The starting design is a nanobody (VHH) with no reliably predicted position on its target, a DnaA N-terminal domain-containing protein from Calidifontibacillus erzurumensis.

Target sequence: MEKTNAKKAGTCVLYSIQKGAIDSKELQQLWTKVQNHLENQLSKQSYETWVKPTELLEINHFKRETIIAVPNEFAQDWLQSRYTKIFKEALYNVTNCCFRVIFVERKEAES

Starting design: EVQLVESGGGVVQPGGSLRLSCVASRIAIDELLMAWYRQTPGNQRDWLATIFYSGRKGYADSVKGRFTVSRDNAKNTVYLQMNSLRPEDTALYYCRDLKYNYWGQGTLVTVSS

Here is the predicted structure of the unmutated complex.
Amino acid sequence: MEKTNAKKAGTCVLYSIQKGAIDSKELQQLWTKVQNHLENQLSKQSYETWVKPTELLEINHFKRETIIAVPNEFAQDWLQSRYTKIFKEALYNVTNCCFRVIFVERKEAES
Amino acid sequence: EVQLVESGGGVVQPGGSLRLSCVASRIAIDELLMAWYRQTPGNQRDWLATIFYSGRKGYADSVKGRFTVSRDNAKNTVYLQMNSLRPEDTALYYCRDLKYNYWGQGTLVTVSS
Repeated sequence: MEKTNAKKAGTCVLYSIQKGAIDSKELQQLWTKVQNHLENQLSKQSYETWVKPTELLEINHFKRETIIAVPNEFAQDWLQSRYTKIFKEALYNVTNCCFRVIFVERKEAES
Repeated sequence: EVQLVESGGGVVQPGGSLRLSCVASRIAIDELLMAWYRQTPGNQRDWLATIFYSGRKGYADSVKGRFTVSRDNAKNTVYLQMNSLRPEDTALYYCRDLKYNYWGQGTLVTVSS
């Protein structure tokens, strides 16, 4: 995996968002861009099943973390095992930053 | 190993108030994404509130306006201030970390006339 560390270049575009305090509208706008990126890379079925139901709960520039809500425990397990890399790549494409991607089931609904 | 310990539960009359505490050990509370849940017998745990890294807060509709979540990093503690309590708020209350999925053991709140 030696070739991937060359992505240290560029200023993270979230600096301007962090200066202005991030709010729900800015989170939603950012997440829409990430979801649109993924929609262009996935089959319609995969996008609608795994990406469309997600919500960005938190993005932290200093921790380099994103917290993404998913609808249930099955989705959490699936996304963690299969979609972590593609979400990281989509976030990099939108923000110019490498983020850890953490999927959470915020509401512990009937699974 | 990380531990979350709730306290502050008890018996209170309808309309009363309680403040629950959740103390974290072996990890700084600002590394966690803390939430409160409650559970009645025979039911699933219900999400109540989350406090995010920024201090932004989210609440379930059933408690919005009555409950307030807060965090004190110096005391490594998250709080749930519960006001205008109702008999249906009677439950076992848990704190949970959404990031690593740690759970506390729970503290019992009973609201009875």

All structures and outcomes here are computed predictions, and none has been measured at the bench. Residues are numbered sequentially along each chain, not by an antibody scheme. Every replacement is made in the binder and judged against the parent, the best design so far.

## Trial 1: Leu33 and Phe52

Leu33→His + Phe52→His makes two hydrophobic residues in CDR1 and CDR2 more polar. Neither has defined contacts at the start. The pair comes out behind in the prediction. The binder's placement stays uncertain, so contacts cannot explain the loss or assign it to either histidine.

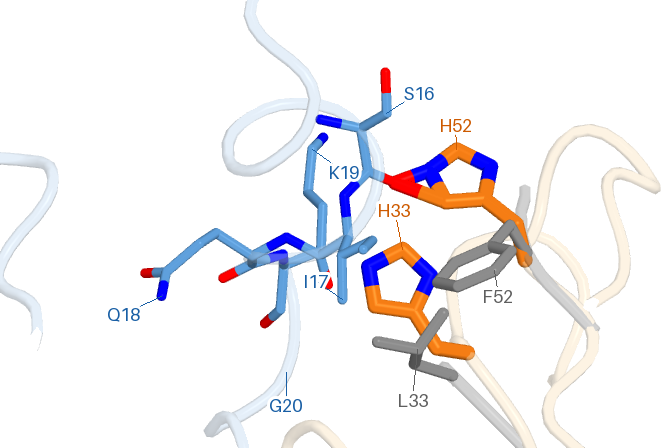
Leu33→His + Phe52→His near target residues Ser16 to Gly20, with the old binder overlaid on the new pose (old side chains gray, new ones orange, target blue). Throughout, dashed lines are the polar contacts of just the one model drawn; the text goes by what most predictions agree on, which may be fewer bonds.

## Trial 2: Tyr59

Tyr59→Asn exchanges a CDR2 ring, with no assignable partner, for a small amide. It is predicted to boost binding and becomes the parent. The binder now settles into a defined position, with Asn59 hydrogen-bonded backbone to backbone with target Glu110. Since that bond uses no side chain, the smaller residue may help by letting the main chains approach.

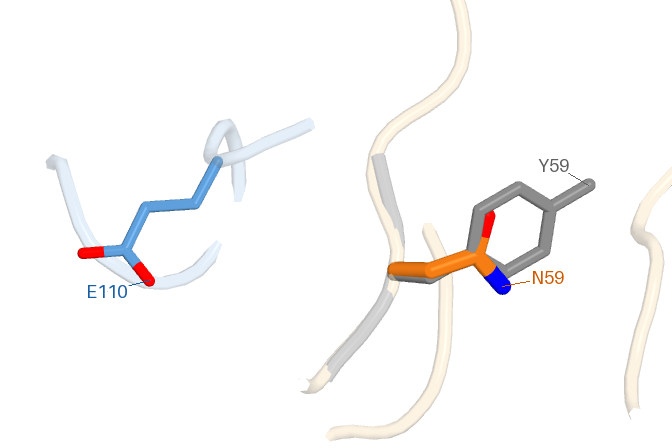
Tyr59→Asn beside target Glu110, with the old binder overlaid on the new pose.

## Trial 3: Glu31

Glu31→Asp shortens a CDR1 acid that forms a salt bridge with Lys63 in a target loop. The variant comes out ahead in the prediction and is carried forward. Asp31 makes the same bridge, so the contacts leave the gain unexplained, though a shorter chain may cost less to hold still.

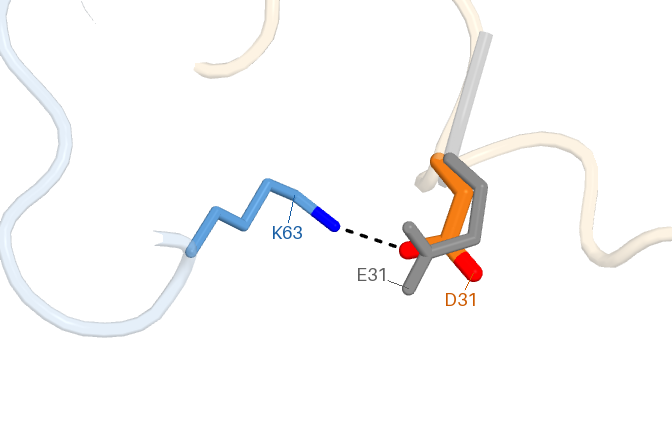
Glu31→Asp beside target Lys63.

## Trial 4: Tyr53

Tyr53→Leu alters a CDR2 residue that lies against target Lys63, Glu65 and Ile67, hydrogen-bonds to Glu65, and makes a backbone hydrogen bond to Glu58. The prediction puts it far behind. Leu53 keeps only the backbone bond. Elsewhere, binder Asp30 loses its bond to target Lys63, while binder Tyr100 gains one to target Arg100. Losing tyrosine's ring and hydroxyl probably outweighs that gain.

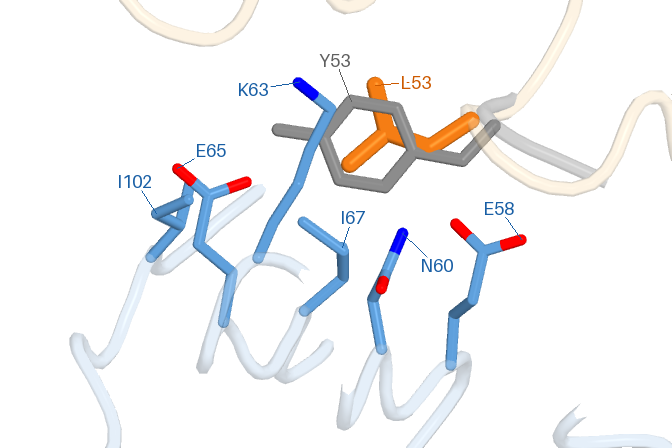
Tyr53→Leu among target Glu58, Lys63, Glu65 and Ile67.

## Trial 5: Asp30

Asp30→Ser removes a charge from a CDR1 residue whose backbone hydrogen-bonds to target Lys63. This is predicted to diminish binding. Ser30 retains the bond, so the cause may lie in lost electrostatic attraction or altered loop shape.

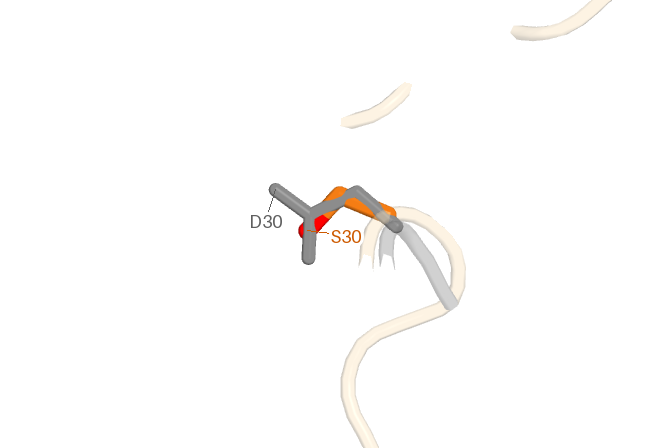
Asp30→Ser, with no target residue near enough to draw.

## Trial 6: Asp30

Asp30→Gln puts a longer, neutral amide at the same backbone contact with target Lys63. The variant falls far behind in the prediction and can no longer be placed reliably. Like serine, glutamine is polar but uncharged, suggesting that polarity alone is insufficient.

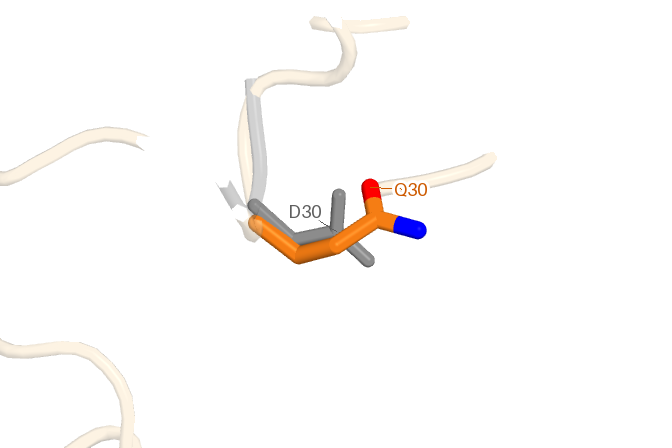
Asp30→Gln overlaid on the parent's pose, with no target residue near enough to draw.

## Trial 7: Asp30

Asp30→Trp brings a bulky aromatic to this backbone link with target Lys63. Predicted binding diminishes, although the link survives. With small, medium and large neutral residues all losing, aspartate's charge or conformational preference seems more important than size.

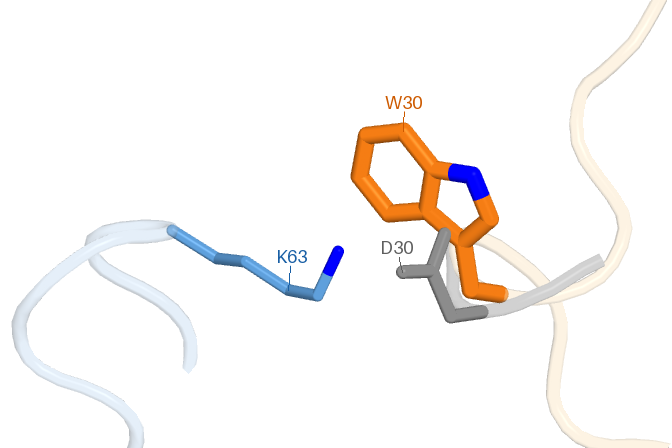
Asp30→Trp beside target Lys63.

## Trial 8: Tyr53

Tyr53→Asp substitutes a short acid for the ring resting on target Lys63, Glu65 and Ile67. It is predicted to diminish binding sharply, and no dependable pose remains. Aspartate, like leucine, probably cannot cover the ring's footprint, and target Glu58 and Glu65 may also repel it.

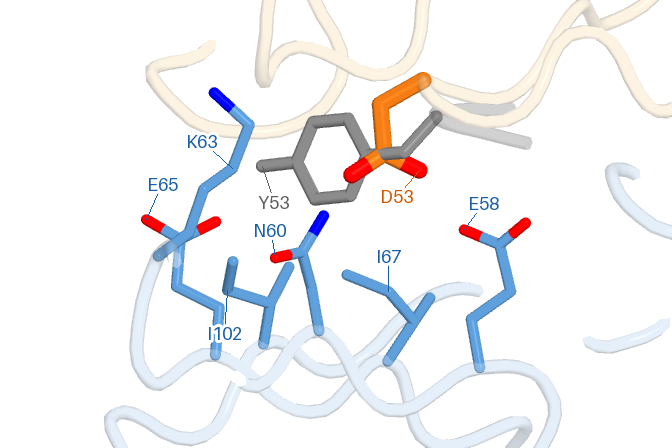
Tyr53→Asp overlaid on the parent's pose, among target Glu58, Lys63, Glu65 and Ile67.

## Trial 9: Thr50 and Arg96

Thr50→Ser + Arg96→Lys changes two partners of Glu108, which sits in a target helix. Thr50 in CDR2 hydrogen-bonds to its backbone, and Arg96 in CDR3 forms a salt bridge with it. Together they come out ahead in the prediction, and both enter the parent. Ser50 and Lys96 preserve those interactions. Trimmer side chains may fit better, but this trial alone cannot divide the credit.

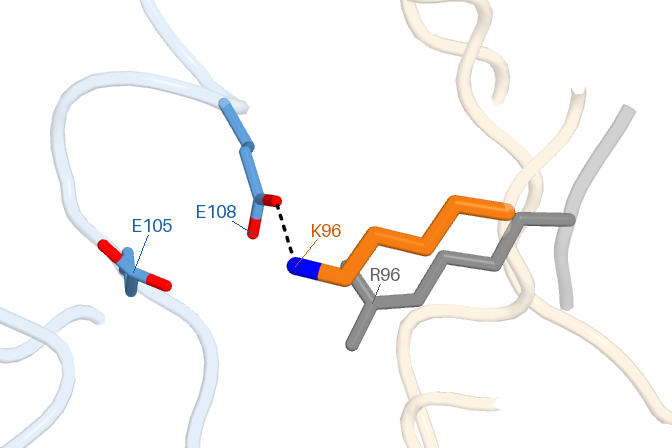
Arg96→Lys near target Glu105 and Glu108.

## Trial 10: Lys96

Lys96→Arg restores arginine at the salt bridge with target Glu108, leaving Ser50 in place. Predicted binding is essentially unchanged, and the parent keeps lysine. Either base makes the bridge. The previous gain therefore probably owes more to Thr50→Ser, perhaps because it removes a crowding methyl group.

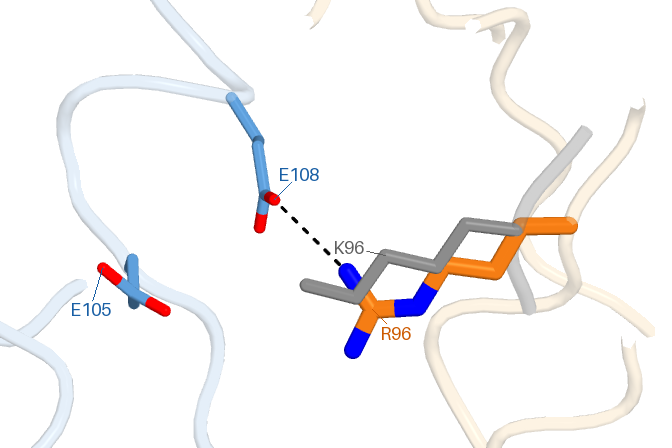
Lys96→Arg near target Glu105 and Glu108.

## Trial 11: Phe52 and Leu98

Phe52→His + Leu98→Val changes two packing residues. Phe52 in CDR2 nestles among target Leu57, Ile67, Glu108 and Ala109, while Leu98 in CDR3 leans on target Glu108. The pair lands far behind in the prediction, with its placement unresolved. Reduced hydrophobic contact is a plausible cause, but neither replacement is tested alone.

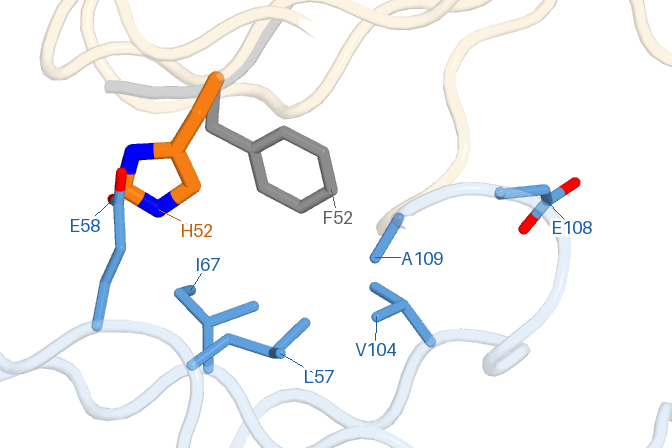
Phe52→His overlaid on the parent's pose, among target Leu57, Ile67, Glu108 and Ala109.

## Trial 12: Arg56

Arg56→Met replaces a CDR2 side chain that hydrogen-bonds to the backbone of target Ala109. Binding is predicted to diminish greatly, and the new contacts are uncertain. Methionine offers length without a hydrogen-bond donor or positive charge, and either could matter on this acid-rich surface.

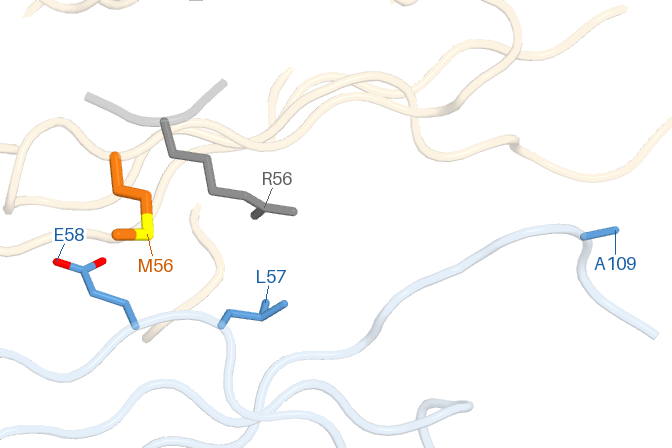
Arg56→Met near target Leu57, Glu58 and Ala109.

## Trial 13: Lys99

Lys99→Val shortens a CDR3 residue that forms a salt bridge with target Glu65 and rests against target Ile102, both in strands. It comes out far behind in the prediction, without a settled pose. Valine cannot supply the charge and probably lacks the reach for the same packing.

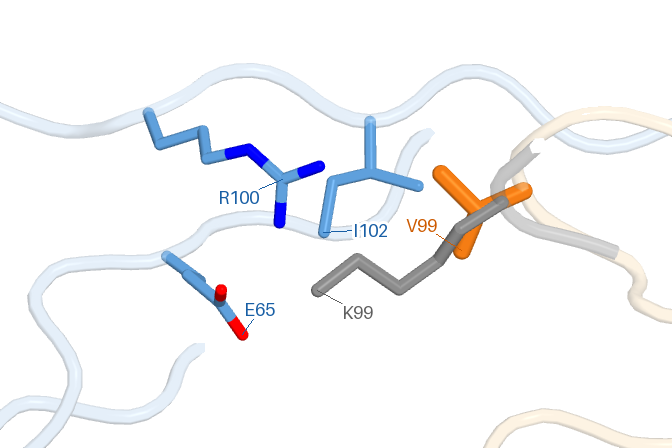
Lys99→Val near target Glu65, Arg100 and Ile102.

## Trial 14: Asp31

Asp31→Met exchanges the acid paired with target Lys63 for a flexible, nonpolar chain. The prediction is about level, and Asp31 stays. Met31 lies against the lysine, so packing apparently compensates for the missing salt bridge.

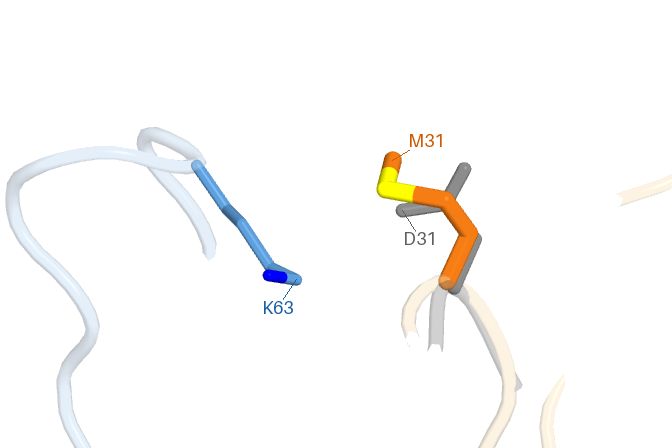
Asp31→Met beside target Lys63.

## Trial 15: Ser54 and Lys99

Ser54→Asn + Lys99→Tyr spans CDR2 and CDR3. Ser54 hydrogen-bonds to target Glu58 through both backbone and side chain, and Lys99 engages target Glu65 and Ile102. The combination is predicted to diminish binding steeply, leaving the binder's position unclear. Loss of the lysine's charge would fit the valine result, though Asn54 may also contribute.

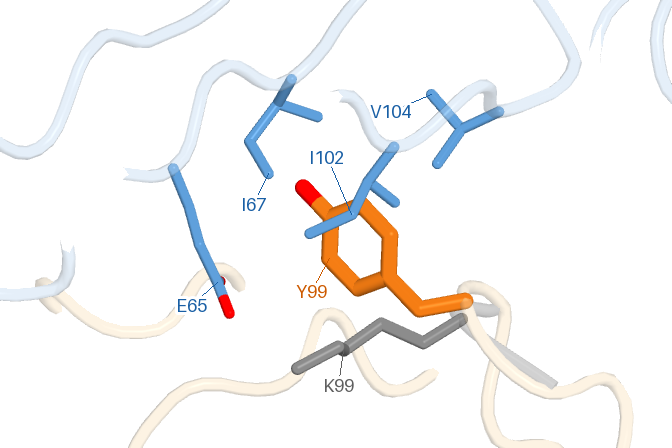
Lys99→Tyr overlaid on the parent's pose, near target Glu65, Ile67, Ile102 and Val104.

## Trial 16: Ser50

Ser50→Arg places a long cation where a small hydroxyl bonds to the backbone of target Glu108. The variant finishes far behind in the prediction and has no trustworthy placement. Given that serine and threonine both make this bond, arginine is probably too large for the space.

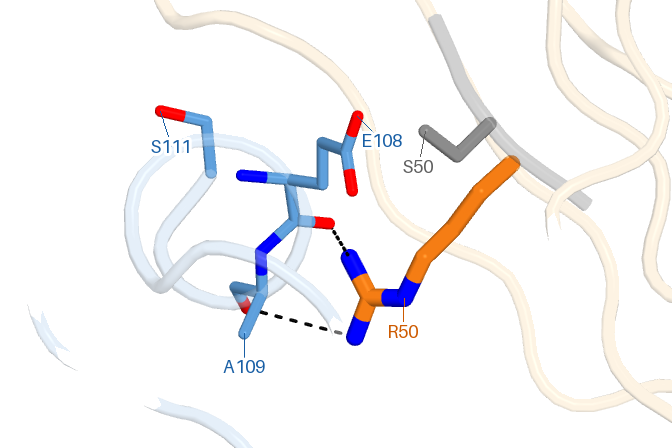
Ser50→Arg near target Glu108, Ala109 and Ser111.

## Trial 17: Tyr53

Tyr53→Lys puts a flexible base in place of the ring that contacts target Lys63, Glu65 and Ile67 and hydrogen-bonds to Glu65. Predicted binding diminishes greatly, and the pose becomes uncertain. A charge complementary to the nearby acids seems no substitute for tyrosine's broad ring and hydroxyl, which leucine and aspartate also lack.

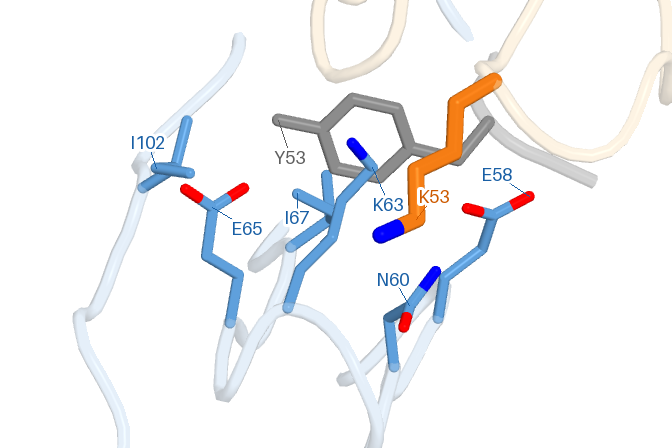
Tyr53→Lys overlaid on the parent's pose, among target Glu58, Lys63, Glu65 and Ile67.

## The final design

The best design is the parent established in trial 9, carrying Glu31→Asp + Thr50→Ser + Tyr59→Asn + Arg96→Lys. It comes out far ahead of the start in the prediction, and its interface is modelled with moderate confidence.

Final sequence: EVQLVESGGGVVQPGGSLRLSCVASRIAIDDLLMAWYRQTPGNQRDWLASIFYSGRKGNADSVKGRFTVSRDNAKNTVYLQMNSLRPEDTALYYCKDLKYNYWGQGTLVTVSS

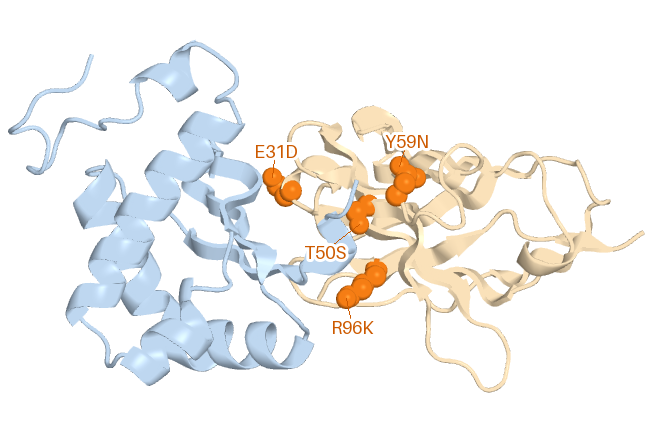
The whole final complex, with the target pale blue, the binder pale orange and side chains that differ from the start as orange spheres.

## What this target wants

The predictions favor a binder that surrounds target Glu108 and follows the adjoining tail. Binder Ser50, Lys96 and Leu98 meet that glutamate, helped by framework Tyr37 and Trp47, while framework Lys64 bonds to the backbone of target Ser111. These framework positions are untested. The preferred choices are a small hydroxyl at binder position 50, either lysine or arginine at 96, arginine at 56 to reach the backbone of target Ala109, and asparagine over tyrosine at 59.

Across the target's strands, the predictions favor binder Tyr53 for packing and hydrogen bonding, and the long, positive Lys99 beside target Glu65. Hydrophobic Phe52 and Leu98 and small, polar Ser54 also look worth keeping in the binder, although the evidence comes only from paired replacements. Near target Lys63, binder position 30 prefers aspartate, while 31 accepts aspartate or methionine.

The changes to avoid in the binder, according to these predictions, are adding bulk at 50, removing the ring at 53, and neutralizing 30, 56 or 99.